The starting design was a helical minibinder of 63 residues, modelled with its first and third helices lying against a winged helix-turn-helix transcriptional regulator from Pseudomonas.

Target sequence: MSHSQSAATNTFEQLELTASCGTVMSLCIQQNVVRLHDHHFQLKPTPSRLLALLIRHGEQVVNRQTVLTEVWGYDFDPGTKIIDVQICYLRKALAAVHAPFEIKTHRGRGISLRSLGNVNVGNRSR

Starting binder sequence: SNNFLFGLSLEEMLDMAEFAKEQSEELKKIGEEFEETLKKNGGDPKKNDEAFSKFLDKVMDVQ

Backbone model:
């Protein structure tokens, strides 16, 4: 019977998020490449998985346990700075290409990816 | 425009250094270098932000 492996399939998955200003950021899951405007850069696998998770949730808050499970496969919370290091690195990477996104920490709730172009003071969680 | 990318306090940066030192021998050296740089910076927030940026690069290079 067919022995074709899924690994032999070269279907690239692109995740996209559009900022309020209209800029589209995309992430290729297979290559860990972010594209935005005429910039592109490659992420290490762990921060790439974190960014993918945030893009898949749009601008919704992703709680800490979901991050631990989806990025590291943990079913427990190790109570360490493991997420914080990745967040800081992603913030640096996005800033380097002037991405119109920020990663917002929602104390006690989790993290989200948020557009910078239309952030209003007092905007409720979206 | 804000030149401070991270907005971390010195205490938060020191917590990150301690995290690195707990992970491996390679990351321990990186965390110790970062702590020493923070000491030399004397509380200057711009220098601390630059030191933290280099610390992140080194941590990611090991992983």
């Amino acid at each position: 019977m067919s022995h074709s492996q899924s690994a032999a399939t070269n279907t690239f998955e692109q995740l996209e998020l559009t900022a309020s200003c209209g800029t589209v950021m995309s992430l290729c899951i297979q290559q860990n490449v972010v594209r935005l405007h005429d910039h592109h850069f490659q992420l290490k696998p762990t921060p790439s998985r974190l960014l993918a998770l945030l893009i898949r949730h749009g601008e919704q808050v992703v709680n800490r346990q979901t991050v631990l499970t989806e990025v590291w496969g943990y079913d427990f919370d190790p109570g360490t700075k493991i997420i914080d290091v990745q967040i800081c690195y992603l913030r640096k990477a996005l800033a380097a290409v002037h991405a119109p996104f920020e990663i917002k920490t929602h104390r006690g709730r989790g993290i989200s990816l948020r557009s910078l172009g239309n952030v209003n003071v007092g905007n409720r969680s979206r | 425009s804000n030149n401070f990318l991270f907005g971390l306090s010195l205490e938060e940066m020191l917590d990150m250094a301690e995290f690195a030192k707990e992970q491996s021998e390679e990351l321990k050296k990186i965390g110790e270098e970062f702590e020493e740089t923070l000491k030399k910076n004397g509380g200057d927030p711009k220098k601390n932000d630059e030191a933290f940026s280099k610390f992140l690069d080194k941590v990611m290079d090991v992983q």

From the binder's first helix, Asp15, Met16 and Phe19 gathered around target Lys81, with the latter two also reaching Val85. From its third helix, Phe52, Leu56 and Met60 covered a stretch of the target that included Cys88 and Tyr89. Binder Ser53 and Asp57 made polar contacts with target Lys92, and Phe6, in the binder's N-terminal loop, rested against Cys88 and Lys92. Every structure and outcome described here was computed, and none was measured in a binding experiment.

Round 1 made Leu5→Val + Asp57→Ala, and computed binding fell sharply. Binder Leu5 had only grazed target Ala95, whereas Asp57 had formed a salt bridge with target Lys92. The variant could not be placed on the target with confidence. Losing the charge pair seemed the likelier cause, though this round could not separate the two substitutions.

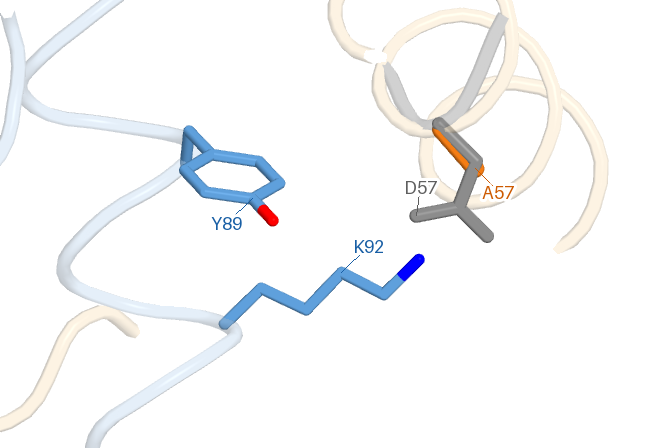
Asp57→Ala laid onto the earlier pose near target Tyr89 and Lys92, with the old side chain gray, the new one orange and target residues blue. Dashes in these pictures mark polar contacts in a single prediction; a bond that most other predictions lack is treated as absent in the text.

In round 2, Phe19→Leu came out behind the starting design in the prediction. The binder's phenyl ring had lain against target Lys81, Ile82 and Val85, and with leucine no reliable pose emerged. Leucine is hydrophobic too, but smaller and not flat, so it may have covered this patch less well.

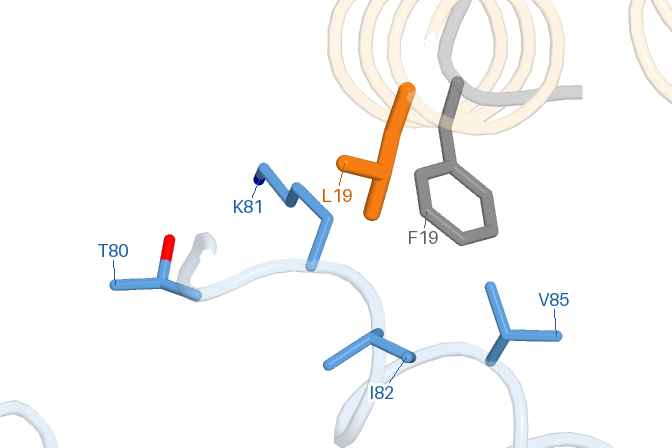
Phe19→Leu beside target Thr80, Lys81, Ile82 and Val85.

Ser53→Glu, in round 3, was predicted to be harmful. Binder Ser53 had hydrogen-bonded to target Lys92, in part through the backbone. A glutamate beside a lysine looks attractive on paper, yet the variant's placement was uncertain. The longer side chain may have been unable to reproduce serine's close-range geometry.

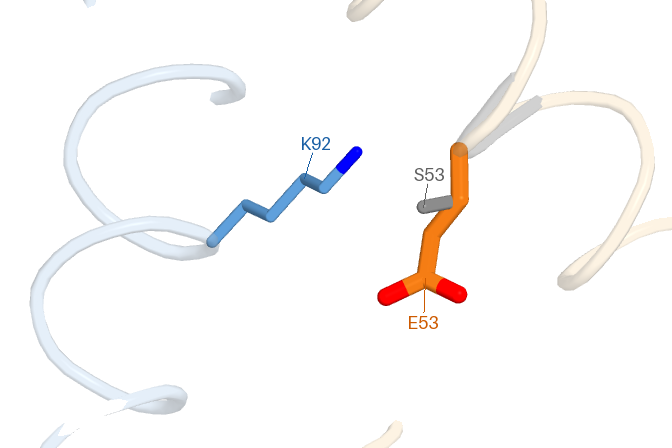
Ser53→Glu laid onto the earlier pose next to target Lys92.

Round 4 tested Asp57→Ala alone, and the variant was expected to be a much weaker binder. Alanine has no charge to offer target Lys92, and again the model found no dependable arrangement. This substitution was therefore enough to produce a drop like that of round 1, without any change at binder position 5.

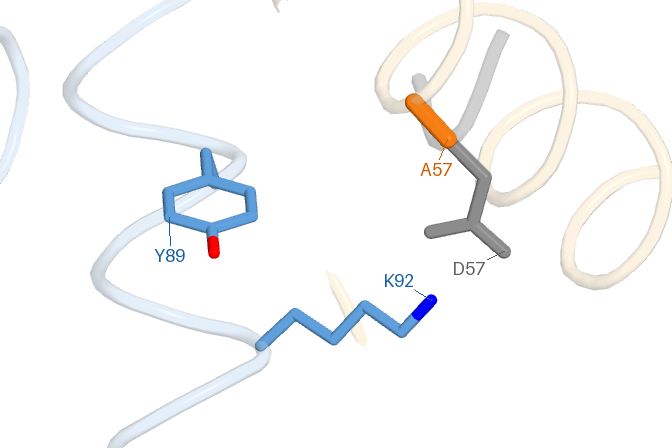
Asp57→Ala with target Tyr89 and Lys92.

With Asp57→Ser + Gln63→Phe in round 5, computed binding went down. Serine kept binder position 57 polar but could not form the salt bridge, while the terminal Gln63 had only brushed target Lys44 and Gln86. The complex was too uncertain to show what the new phenylalanine did, and its share of the outcome was unknown.

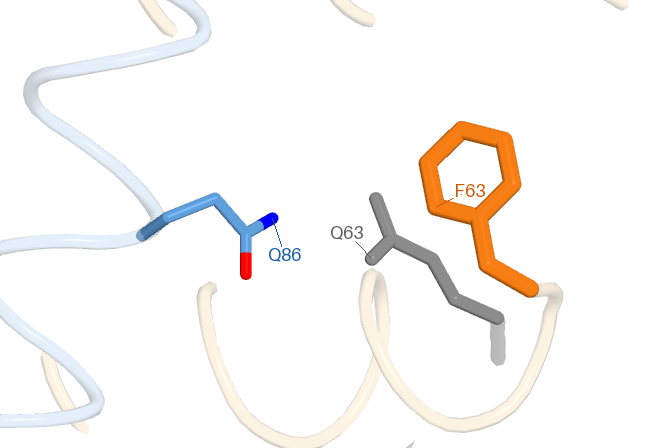
Gln63→Phe near target Gln86.

Round 6 brought Ser53→Thr, which finished behind in the prediction. Threonine retains the hydroxyl and adds only a methyl group, but the hydrogen-bonded arrangement with target Lys92 gave way to an ill-defined pose. Together with the glutamate result, this suggested that binder position 53 suited a very small side chain.

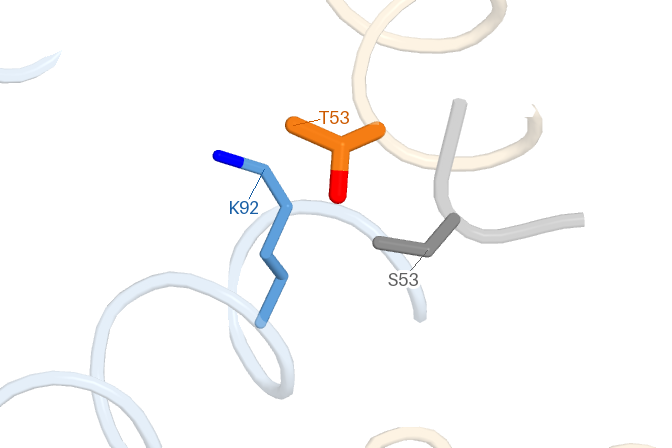
Ser53→Thr beside target Lys92.

Phe6→Trp + Leu56→Tyr, in round 7, was predicted to be very harmful. Binder Phe6 had touched target Cys88 and Lys92, and Leu56 had sat against Cys88 and Tyr89. Both replacements were bulkier, and the variant had no trustworthy pose. Crowding around Cys88 was plausible, but either substitution could have been responsible.

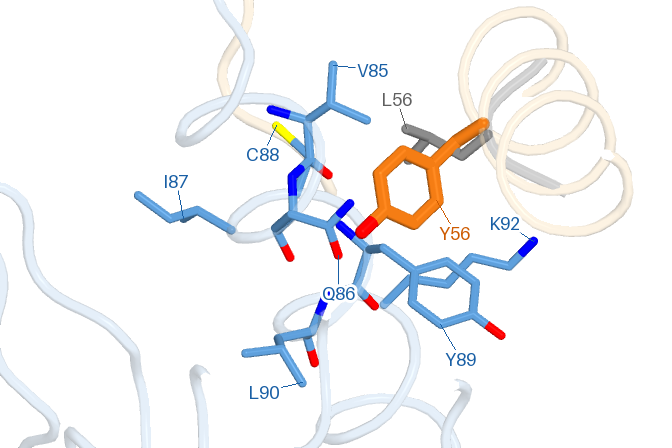
Leu56→Tyr laid onto the earlier pose, among target residues including Val85, Cys88, Tyr89 and Lys92.

Round 8 made Asp57→Asn, giving a variant expected to be a weaker binder. Asparagine is close to aspartate in size and can hydrogen-bond, but it is neutral, and the pose was again unresolved. This pointed to the negative charge as what target Lys92 needed. The starting design remained the current lead.

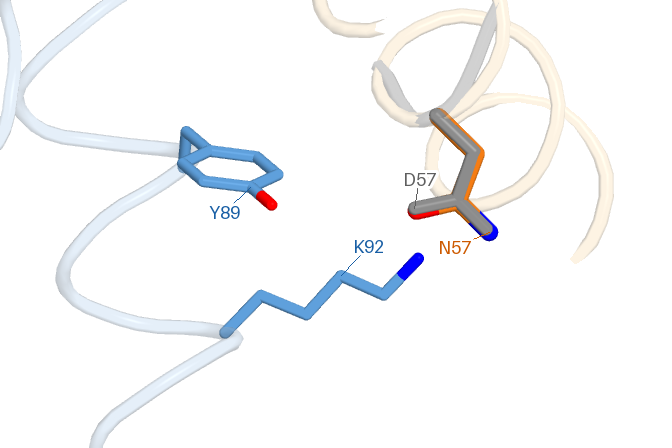
Asp57→Asn laid onto the earlier pose near target Tyr89 and Lys92.

In round 9, Met60→Ile came out ahead in the prediction. Methionine had contacted target Val85, Gln86 and Tyr89; isoleucine kept Tyr89 but otherwise met Lys44 and Pro47. Elsewhere, binder Gln63 gained a hydrogen bond to target Gln86, while binder Phe6 lost touch with Cys88 and binder Asp15 with Lys81. The compact, less flexible isoleucine may have fitted more snugly between the proline and tyrosine rings. This variant became the current lead.

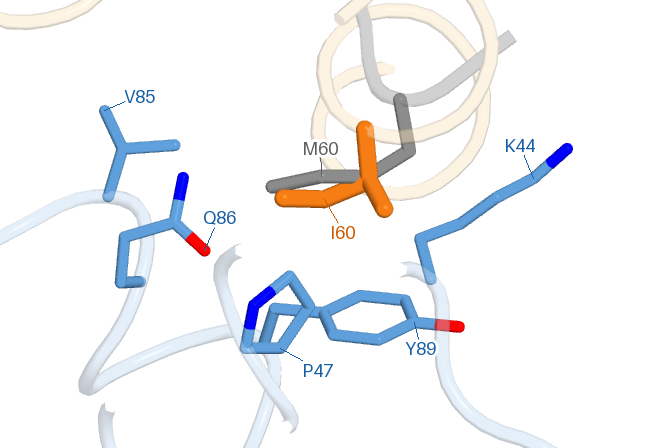
Met60→Ile among target Lys44, Pro47, Val85, Gln86 and Tyr89.

Ile60→Phe followed in round 10, and computed binding dropped far below that of the current lead. Where isoleucine had nestled against target Lys44, Pro47 and Tyr89, phenylalanine yielded no convincing complex. A broad, rigid ring was probably too much for a site that had accepted two aliphatic side chains.

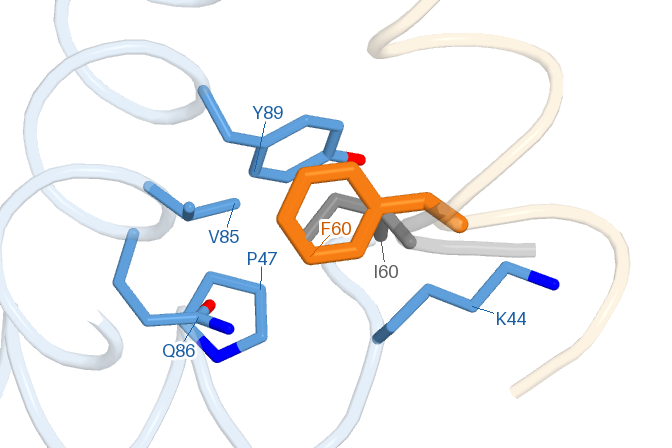
Ile60→Phe with target Lys44, Pro47, Val85, Gln86 and Tyr89.

Round 11 combined Asn2→Lys + Phe52→Val, and the result was expected to be a far weaker binder. Binder Asn2 had made no lasting contact with the target, while Phe52 had covered target Cys88. The variant's position was unsettled. Valine may have been too short to reach the cysteine or support the binder's own fold, although the added lysine could not be ruled out as a cause.

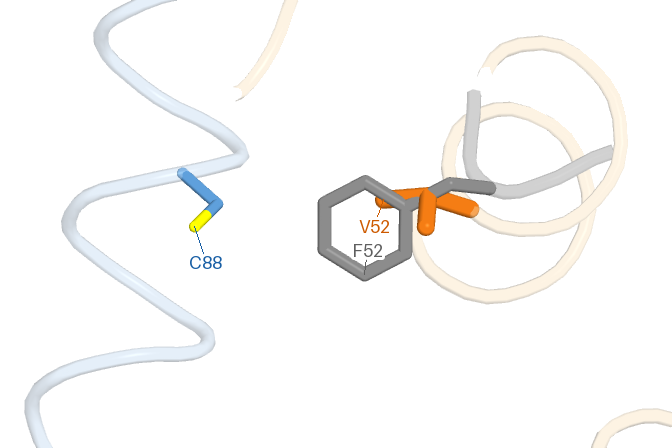
Phe52→Val next to target Cys88.

Ile60→Tyr, in round 12, came out far behind in the prediction. As with phenylalanine, no well-defined interface replaced isoleucine's contacts with target Lys44, Pro47 and Tyr89. Adding a hydroxyl brought no rescue, which strengthened the inference that the ring itself was the problem.

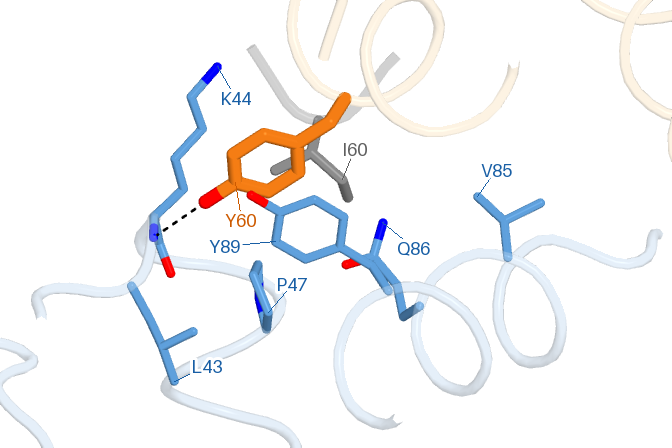
Ile60→Tyr amid target residues including Lys44, Pro47, Gln86 and Tyr89.

Round 13 introduced Met16→Phe + Phe19→Tyr, and computed binding rose steeply. Both binder positions kept their target partners: Lys81, Asp84 and Val85 for position 16, and Thr80, Lys81, Ile82 and Val85 for position 19 (Phe19 already reached Thr80 in the current lead). Binder Leu56 also gained contact with Val85.

Such similar contacts did not readily explain so large a gain. The two rings may have covered Val85 and the hydrocarbon stem of Lys81 more fully, with tyrosine preserving the flat face that leucine had lacked. Neither substitution was tested alone, and the pair joined Ile60 in the current lead.

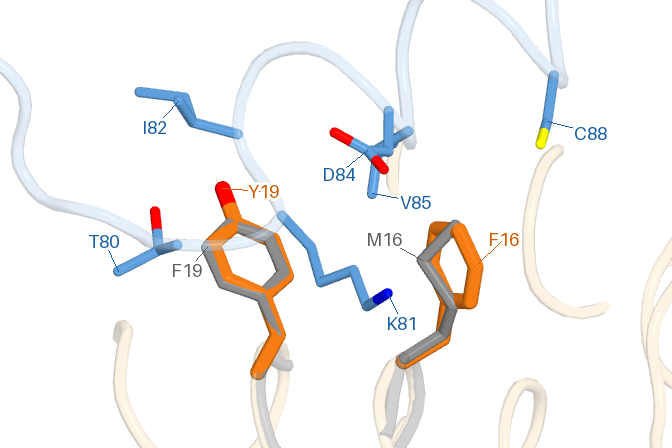
Met16→Phe + Phe19→Tyr against target Thr80, Lys81, Ile82, Asp84, Val85 and Cys88.

Phe52→Met + Ile60→Met, in round 14, was predicted to be harmless but no improvement. Binder Met52 still touched target Cys88, consistent with a long hydrophobic side chain standing in for the ring. Met60 kept target Pro47 and Tyr89 and exchanged Lys44 for Val85 and Gln86, while binder Leu56 lost Val85. Since isoleucine had earlier been favored over methionine, the two substitutions may have offset each other, or that preference may have faded in the new background. The current lead was kept.

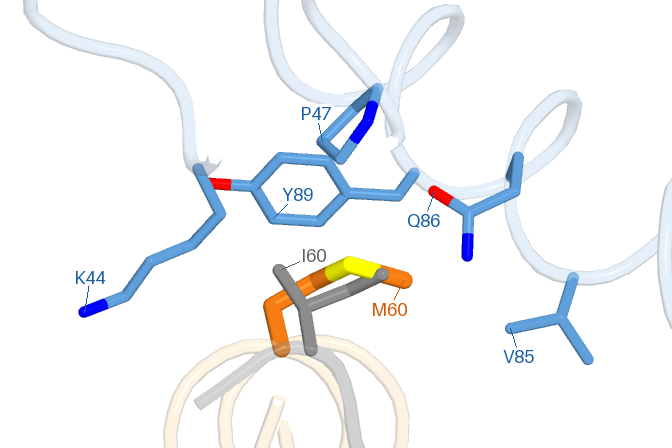
Ile60→Met among target Lys44, Pro47, Val85, Gln86 and Tyr89.

Round 15 made Phe52→Tyr + Asp57→Tyr, and computed binding went down heavily. The first substitution added a hydroxyl to the ring facing target Cys88, and the second removed the charge paired with target Lys92. No credible pose remained. Earlier replacements of Asp57 made the lost salt bridge a likely cause, so little could be concluded about tyrosine at binder position 52.

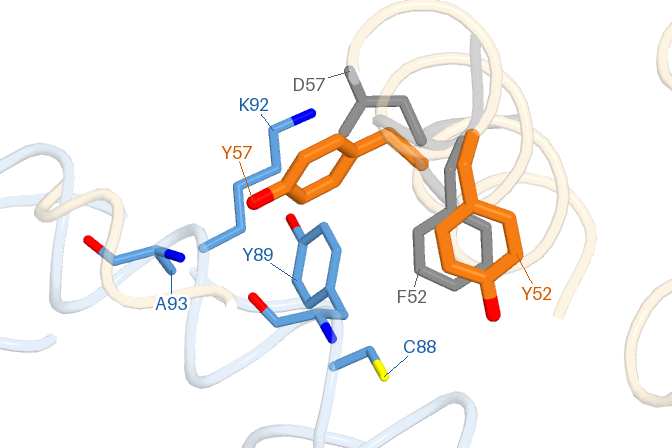
Phe52→Tyr + Asp57→Tyr laid onto the earlier pose near target Cys88, Tyr89, Lys92 and Ala93.

Phe4→Tyr, in round 16, left computed binding essentially unchanged. Neither ring made persistent contact with the target from this position in the binder's loop, so the added hydroxyl apparently had nothing to engage. The substitution was not carried forward.

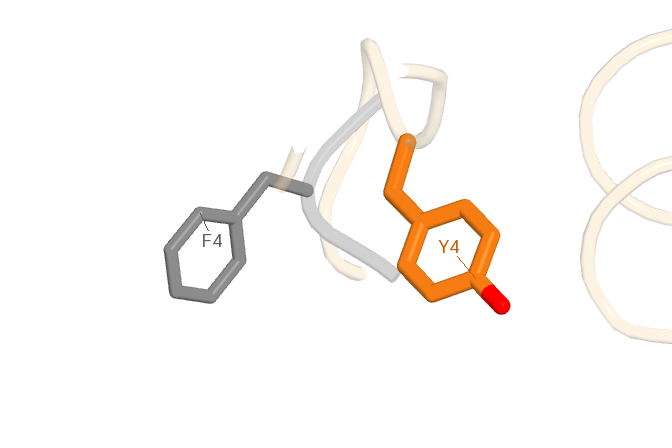
Phe4→Tyr, with no target residue close enough to be drawn.

In round 17, Leu5→Arg + Gly7→His was predicted to be helpful. Neither binder position held a steady contact with the target before or after. Instead, neighboring Phe4 now lay against target Arg91, Lys92 and Ala95, while binder Ser53 lost its packing against Lys92 but kept its hydrogen bonding. Replacing a flexible glycine, or making position 5 more comfortable in water, may have reshaped the loop and turned Phe4 toward the target. The pair was carried forward, with neither substitution separable from the other.

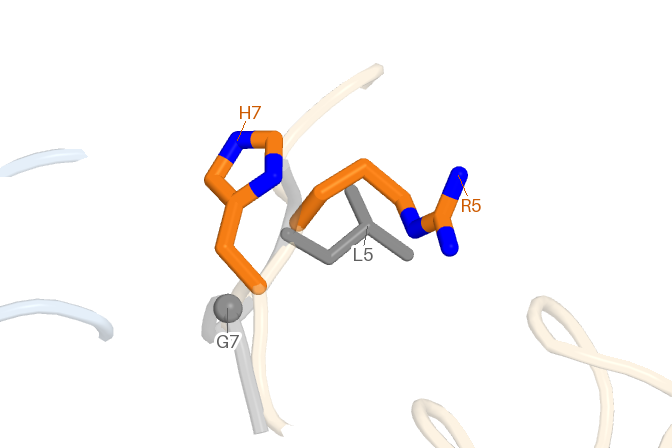
Leu5→Arg + Gly7→His, with no target residue near enough to be shown.

That variant was the best design overall. It carried Leu5→Arg + Gly7→His + Met16→Phe + Phe19→Tyr + Met60→Ile, had a confidently predicted interface, and was expected to be a much stronger binder than the starting design.

Final binder sequence: SNNFRFHLSLEEMLDFAEYAKEQSEELKKIGEEFEETLKKNGGDPKKNDEAFSKFLDKVIDVQ

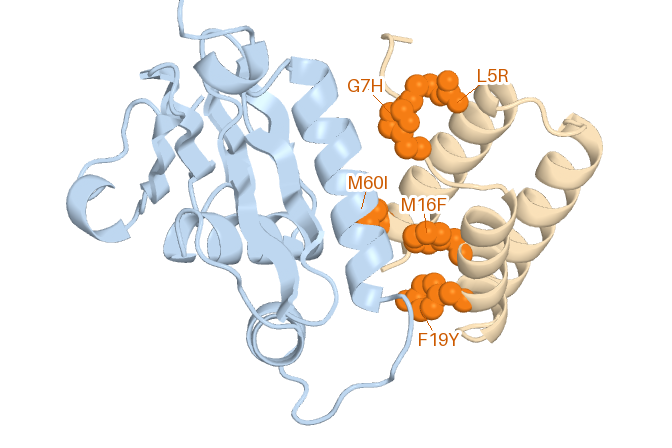
The whole final complex, with the target pale blue, the binder pale orange and the side chains that differ from the start shown as orange spheres.

Taken together, the predictions favored hydrophobic cover over target Val85, Cys88 and Tyr89, with polar anchors alongside. Aromatic rings at binder positions 16 and 19, best as the pair Phe16 and Tyr19, suited the patch around target Lys81 and Val85. Binder Phe6, Phe52 and Leu56 surrounded Cys88, and methionine was tolerated at position 52 in the one combination tried. Position 60 called for an aliphatic side chain, isoleucine or methionine, against target Pro47 and Tyr89. The final model also showed binder Val59 touching target Val85 and binder Asp61 forming a salt bridge with target Lys44, though neither position was varied.

At target Lys92, the predictions favored a small serine at binder position 53 and a negatively charged aspartate at 57, with a loop that brought binder Phe4 onto Arg91, Lys92 and Ala95. They argued against removing the charge at 57, enlarging Ser53, shrinking the ring at 19 to leucine or placing an aromatic ring at 60. Less certainly, because these changes came in pairs, they also disfavored a short side chain at 52 and extra bulk at 6 and 56 together.